User: The target is a MazF family transcriptional regulator from Methylosinus.

Target sequence: MIPTAGDIVWAELDPVRGREQAGRRPALVLSDRSYHEISARAIICPVTSNMREWPFNVALPRGMRTKGAVLVDQIRAVDRSMRLHGLIETAPDEVLSEVRAKLAALVGFDVRDLSHL

Starting minibinder: SREEMEALAEAAKRTIRKRVKNPRLREHALRTIDKIYEKYAAMEDLDEEDEDEFVAIIFIFVEIVLDADAALQ

A model of the two together, with the target as the first chain:
Amino acid sequence: MIPTAGDIVWAELDPVRGREQAGRRPALVLSDRSYHEISARAIICPVTSNMREWPFNVALPRGMRTKGAVLVDQIRAVDRSMRLHGLIETAPDEVLSEVRAKLAALVGFDVRDLSHL
Amino acid sequence: SREEMEALAEAAKRTIRKRVKNPRLREHALRTIDKIYEKYAAMEDLDEEDEDEFVAIIFIFVEIVLDADAALQ
């Protein structure tokens, strides 16, 4: 399969360092077609059904097929053919935007600083 | 490896220099890439998961910066 940014897919993930969701999980794809054209990988964030509060979790809107939160601080590159197994749905654009904003914050790139430009 | 991570960071910085038009955004993005690289390069027990995380962060960060630059135009 060749996903696009915003797709939620089934992903086969290994447990690592106790922070990672183990086994088959929904995952939000962040990488777009241009990355997939140059790489056999995709960039994803896992989705968890464990709805604990954490600054780098993004809750999925009500009404989606997928329930839970996107784990932004568990972002990773994975092999598409080995790990990604099928499209579940495409998330609303607002989900992708919030995930990207939290990733920027995670790396110390505050989008509010752009108002000074 | 650290060498591969350094090469990716430098490639990302070349993209930022080439494509980001706003000079303050460009400078901020270049410094942020350096900070990301320094964080991962300083890890004592850097493993494949850390490298995959680094790759993912760098690629998505460059996209965030390019989108922010386009919005300022």

Model: All structures and binding effects here are computed predictions, with no experimental measurements behind them.

User: What do L25N, E49Q and D50E do to the starting binder?

Model: Predicted affinity falls sharply, and no reliable bound structure emerges. In the starting design, Leu25 rests on target Phe109 and Leu114, while Glu49 and Asp50 form salt bridges with target Arg76 and Arg17, respectively. Losing a hydrophobic side chain and a charge may both matter.

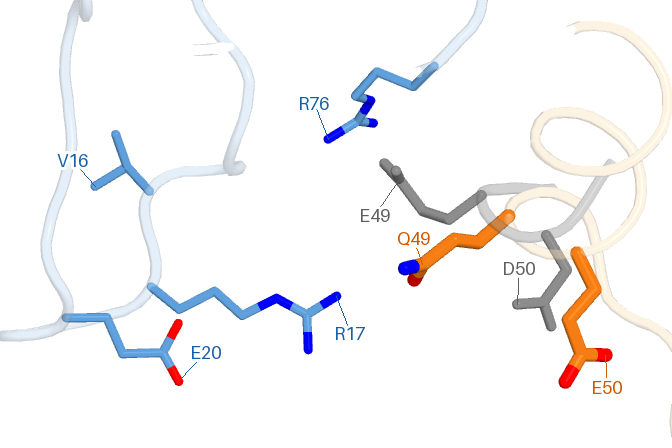
E49Q and D50E near target Arg17 and Arg76, with old side chains gray, new ones orange and target residues blue. In every panel, a dashed line is a polar contact in that particular model; some don't hold up in repeat predictions, and the text doesn't count them.

User: What about A56G, E63D and A68E?

Model: Predicted binding is greatly improved, making this mutant the current lead. Ala68 only grazes target Leu114, whereas Glu68 lies against target Val111. Gly56 gives up most of alanine's packing on target Ile43, Ile75 and Arg76, and Asp63 loses the salt bridge to target Arg100. However, binder Thr32 and Val55 now reach target Val107 and Ala77, respectively. The helices may settle better, though no single mutation can take the credit.

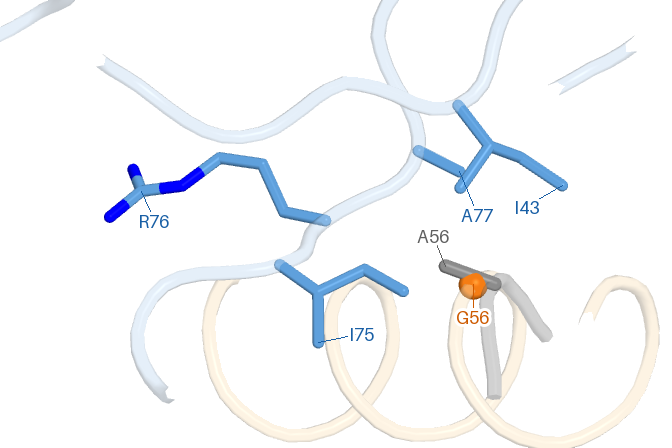
A56G beside target Ile43, Ile75, Arg76 and Ala77.

User: Building on that, how do T32M, E49M and G56W fare?

Model: This is a much poorer predicted binder, with no dependable placement on the target. Met49 cannot keep the salt bridge to target Arg76, and Met32 enlarges a residue already touching target Val107 and Phe109. Tryptophan probably also overfills the space at binder position 56.

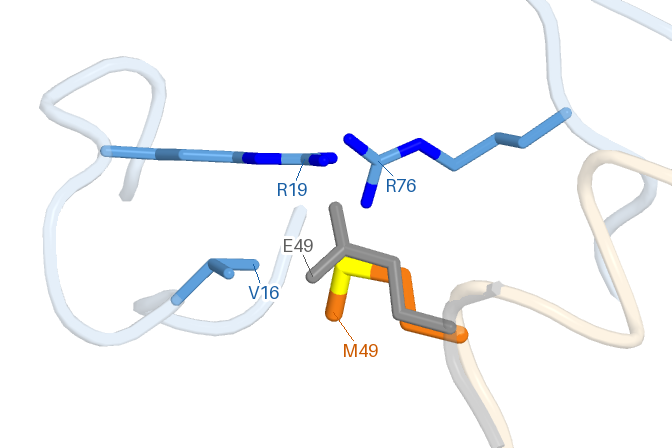
E49M overlaid on the earlier design's pose, near target Val16, Arg19 and Arg76.

User: And I36F with E49D?

Model: Predicted affinity is far lower. Phe36 still touches target Val107, and Asp49 keeps the salt bridge to target Arg76 while adding contact with Val16, so the contacts do not explain the drop.

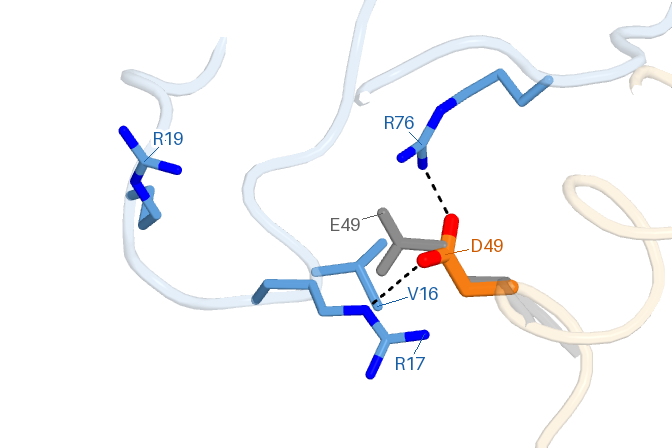
E49D among target Val16, Arg17, Arg19 and Arg76.

User: What happens with I36K, D52N and E53R?

Model: The modelled interface deteriorates badly. Asn52 reduces the salt bridge with target Arg41 to a hydrogen bond, Lys36 puts a charge against hydrophobic target Val107, and Arg53, like the glutamate before it, only skims the target. The shift toward positive charge may suit this arginine-rich surface poorly.

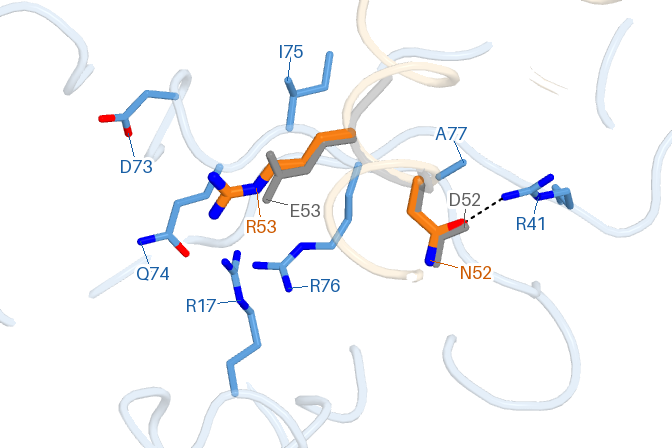
E53R and D52N with target Arg41, Ile75, Arg76 and Ala77.

User: What is the effect of E49M, D63N and I64L?

Model: Predicted affinity falls steeply, leaving the bound arrangement uncertain. The salt bridge to target Arg76 is again removed, and leucine reshapes a side chain that sits against target Arg100 and Leu103. Any relief from neutralizing binder Asp63 near target Asp32 seems insufficient.

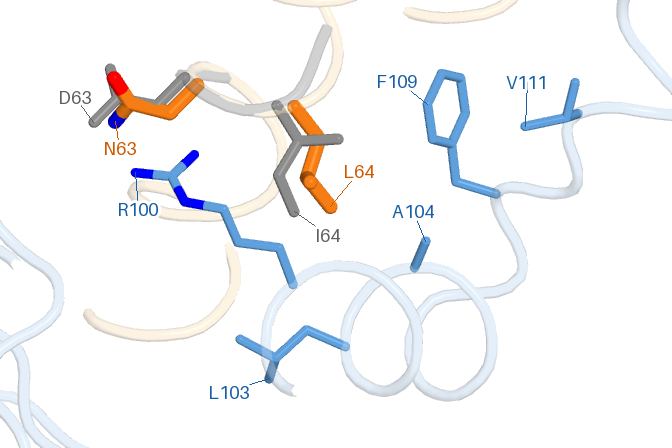
I64L and D63N near target Arg100, Leu103 and Ala104.

User: How about H28W and E49W?

Model: Predicted binding is strongly reduced. Trp28 loses histidine's contacts with target Phe109 and Leu117. Trp49 spreads over target Val16, Arg17, Glu20 and Arg76 but forfeits the salt bridge. Binder Leu25, Thr32 and Ile57 also lose packing, which a new salt bridge from binder Asp47 to target Arg17 apparently cannot offset.

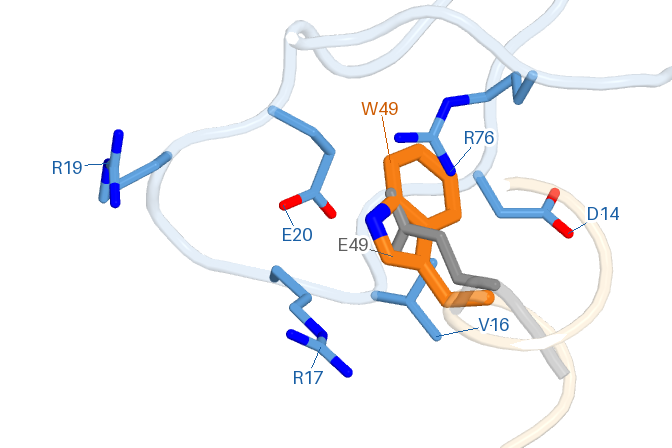
E49W beside target Val16, Arg17, Glu20 and Arg76.

User: What do I36W and E53F give?

Model: They give a far poorer predicted binder. Trp36 stays on target Val107 and adds a hydrogen bond to its backbone, and Phe53 replaces a glancing contact with packing against target Ile75 and Leu106. Yet binder Arg24 loses its hydrogen bond to target Leu117, and binder Thr32 leaves target Phe109. The bulky rings may displace the binder's second helix.

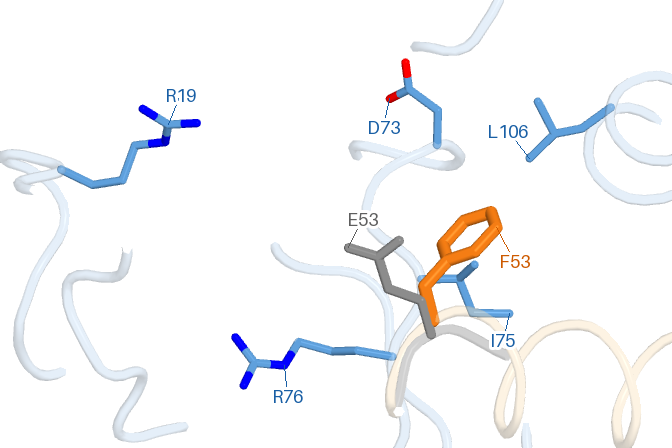
E53F near target Ile75, Arg76 and Leu106.

User: And D63N with E68S?

Model: Predicted affinity is much lower. Asn63 removes a like charge near target Asp32 but finds no lasting partner. Ser68 loses glutamate's contact with target Val111 and only brushes Phe109, from which binder Thr32 also separates. Serine may be too short here.

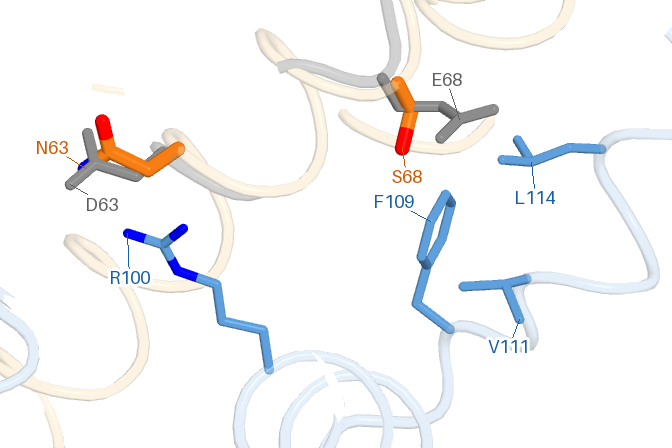
D63N and E68S with target Arg100, Phe109 and Val111.

User: How do R24H, T32W and E49D compare with the current lead?

Model: The modelled interface deteriorates severely. His24 loses arginine's hold on target Leu117, while Asp49 still pairs with target Arg76. Trp32 trades target Phe109 for Gly108, and binder Leu25, Ile36 and Ile57 all lose hydrophobic contacts, perhaps because the large ring props the surfaces apart.

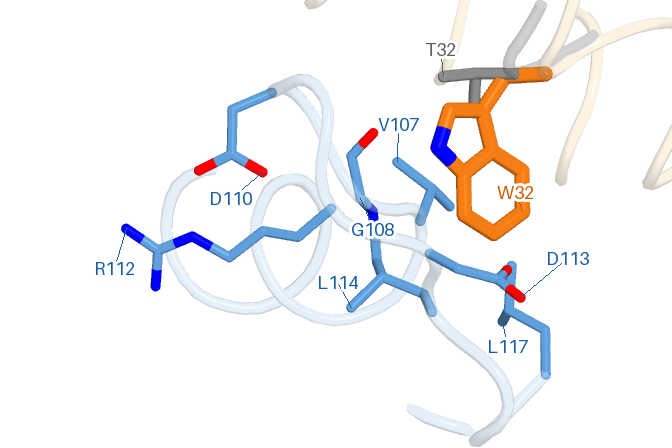
T32W beside target Val107, Gly108 and Leu114.

User: What about E53F with D67N?

Model: Predicted binding is greatly reduced. Asn67 gives up the salt bridge to target Arg100. Phe53 again settles against target Ile75 and Leu106, and binder Thr32 again leaves target Phe109. That recurring pattern suggests phenylalanine shifts the binder, though neither mutant isolates it.

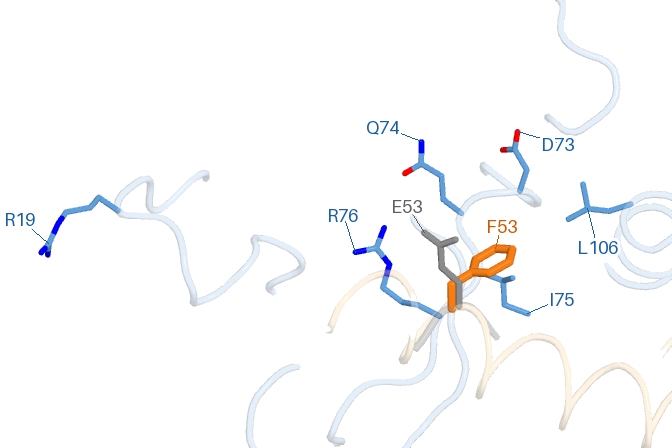
E53F among target Asp73, Ile75, Arg76 and Leu106.

User: What happens with E53N and V55E?

Model: Predicted affinity rises, and this mutant becomes the current lead. Where Glu53 hardly meets the target, Asn53 hydrogen-bonds to the backbone of target Ile75. Glu55 retains valine's contact with target Ala77, adding a hydrogen bond to Tyr35 and a salt bridge to Arg41. Binder Asp52 also gains a salt bridge to target Arg76. Both new side chains seem suited to the polar groups around these target strands.

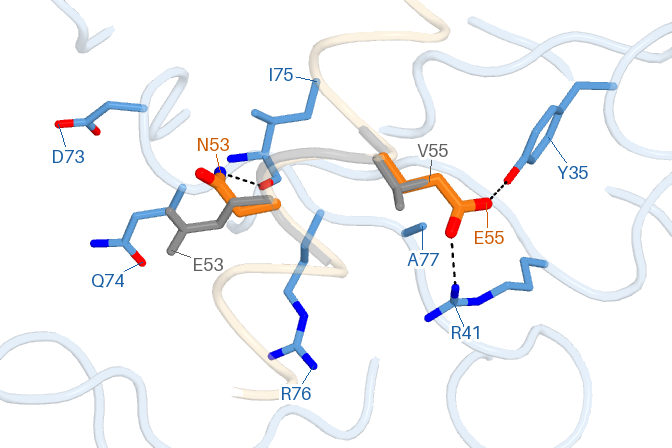
V55E and E53N with target Tyr35, Arg41, Ile75 and Ala77.

User: From there, what do I60A and I64A do?

Model: Predicted affinity falls a long way, and no trustworthy complex forms. Ile60 nestles among target Leu30, Ile43, Ile75 and Leu103, and Ile64 lies against target Arg100 and Leu103. Two alanines probably leave this largely hydrophobic patch unfilled.

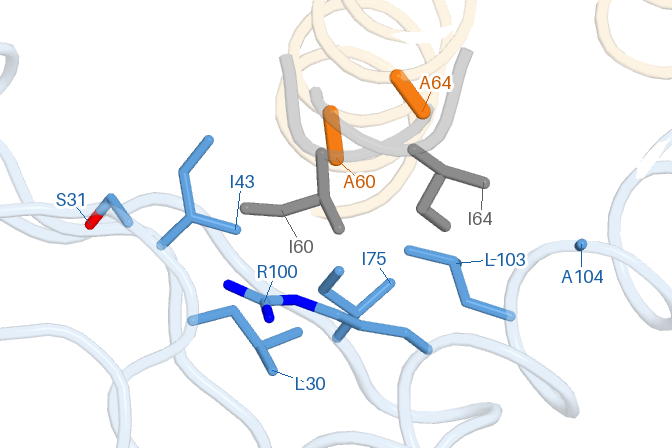
I60A and I64A near target Leu30, Ile43, Ile75, Arg100 and Leu103.

User: And I36M with I60L?

Model: Predicted binding is reduced. Met36 keeps the contact with target Val107, but Leu60 loses target Ile43 while retaining its other partners. Binder Glu55 also loses its hydrogen bond to target Tyr35. Side-chain shape may matter as well as hydrophobicity.

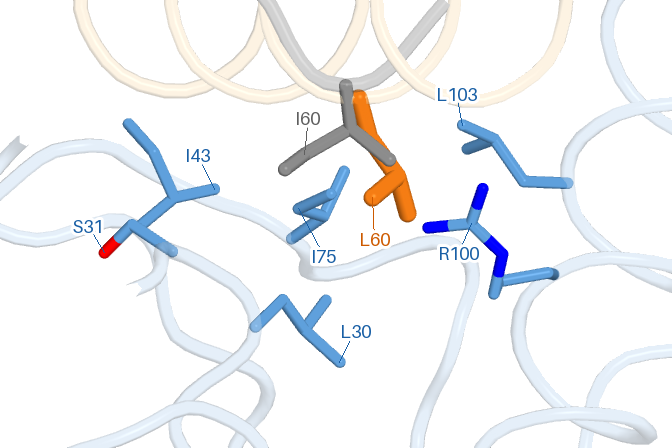
I60L among target Leu30, Ile43, Ile75 and Leu103.

User: How do R24Y, I36V and I60N fare?

Model: This mutant is a much poorer predicted binder and cannot be placed reliably. Tyr24 and Val36 alter side chains that touch target Leu117 and Val107, respectively. Asn60 would put a polar amide into a hydrophobic pocket, a plausible cause of the loss.

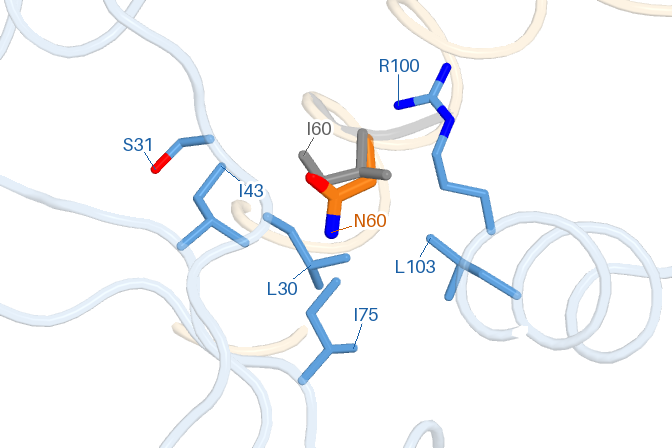
I60N overlaid on the earlier design's pose, near target Leu30, Ile43, Ile75 and Leu103.

User: What about H28L, A42S and F59H?

Model: Predicted binding is essentially unchanged, so the current lead stays. Leu28 keeps target Phe109 but not Leu114, and binder position 42 has no stable target contact either way. His59 meets target Tyr35 and Ile43 as phenylalanine does, suggesting another ring can serve there.

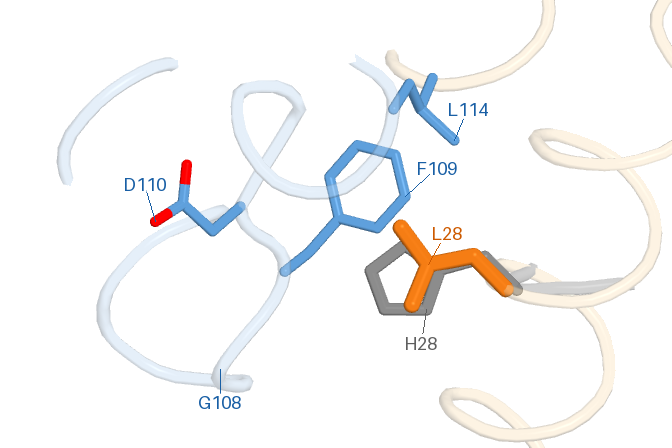
H28L beside target Phe109 and Leu114.

User: What do R2Y, I60V and D67R give?

Model: Predicted affinity is about the same, and the mutations are not kept. Binder position 2 lies outside the interface. Val60 loses target Ile43, as leucine does, so that contact appears dispensable. Arg67 exchanges the salt bridge with target Arg100 for packing against it, despite their like charges. New contacts from binder Phe59 to target Ser31 and binder Ile64 to target Ala104 may compensate.

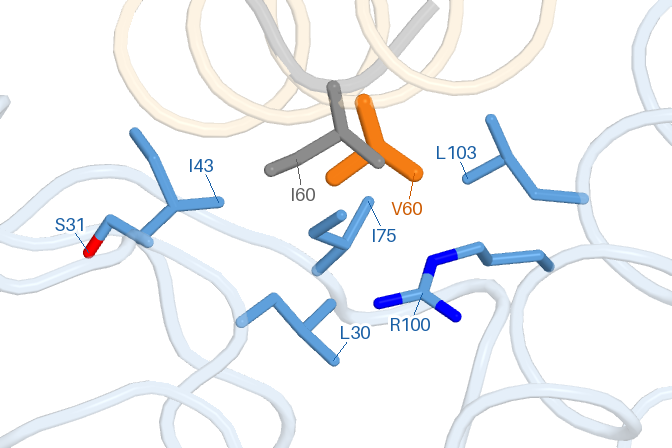
I60V among target Leu30, Ile43, Ile75 and Leu103.

User: And D52N together with I60V and D67R?

Model: Predicted binding is roughly unchanged from the current lead, which stays. Val60 and Arg67 behave as before. Asn52 loses the salt bridges to target Arg41 and Arg76, but hydrogen-bonds to Arg41 and preserves the backbone hydrogen bond with target Ala77. The charge at binder position 52 therefore seems optional in this setting.

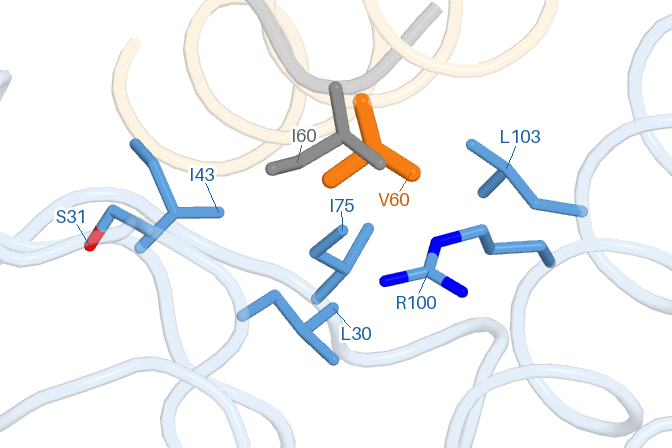
I60V with target Leu30, Ser31, Ile75 and Leu103.

User: Which design is best overall?

Model: It carries E53N, V55E, A56G, E63D and A68E. Its predicted affinity is far higher than the starting binder's, and its interface is modelled with confidence.

Final sequence: SREEMEALAEAAKRTIRKRVKNPRLREHALRTIDKIYEKYAAMEDLDEEDEDNFEGIIFIFVDIVLDEDAALQ

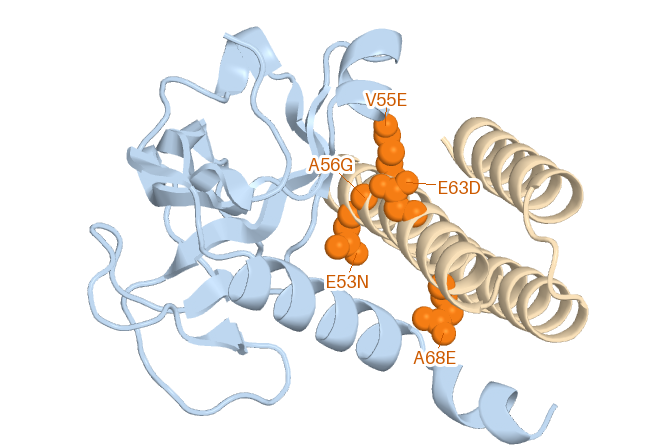
The final complex, with the target pale blue, the binder pale orange and side chains that differ from the start as orange spheres.

User: What does this target want from a binder?

Model: The predictions favor a hydrophobic center on the binder's third helix, with isoleucine or valine at 60, a ring at 59, and Ile57 and Ile64 alongside. Binder Leu25, His28, Thr32, Ile36, Phe61 and Val65 cover the patch around target Val107 and Phe109.

Around that center, they favor Glu49 and Glu55 facing target Arg76 and Arg41, aspartate or asparagine at 52, and Asn53 bonding to the target backbone. Gly56, Asp63 and Glu68 are favored as a group.

They disfavor tiny or polar residues at 60, large aromatics at 28, 32, 36, 53 and 56, and replacing Glu49. Every mutant combines several mutations, so these preferences at individual positions remain inferences.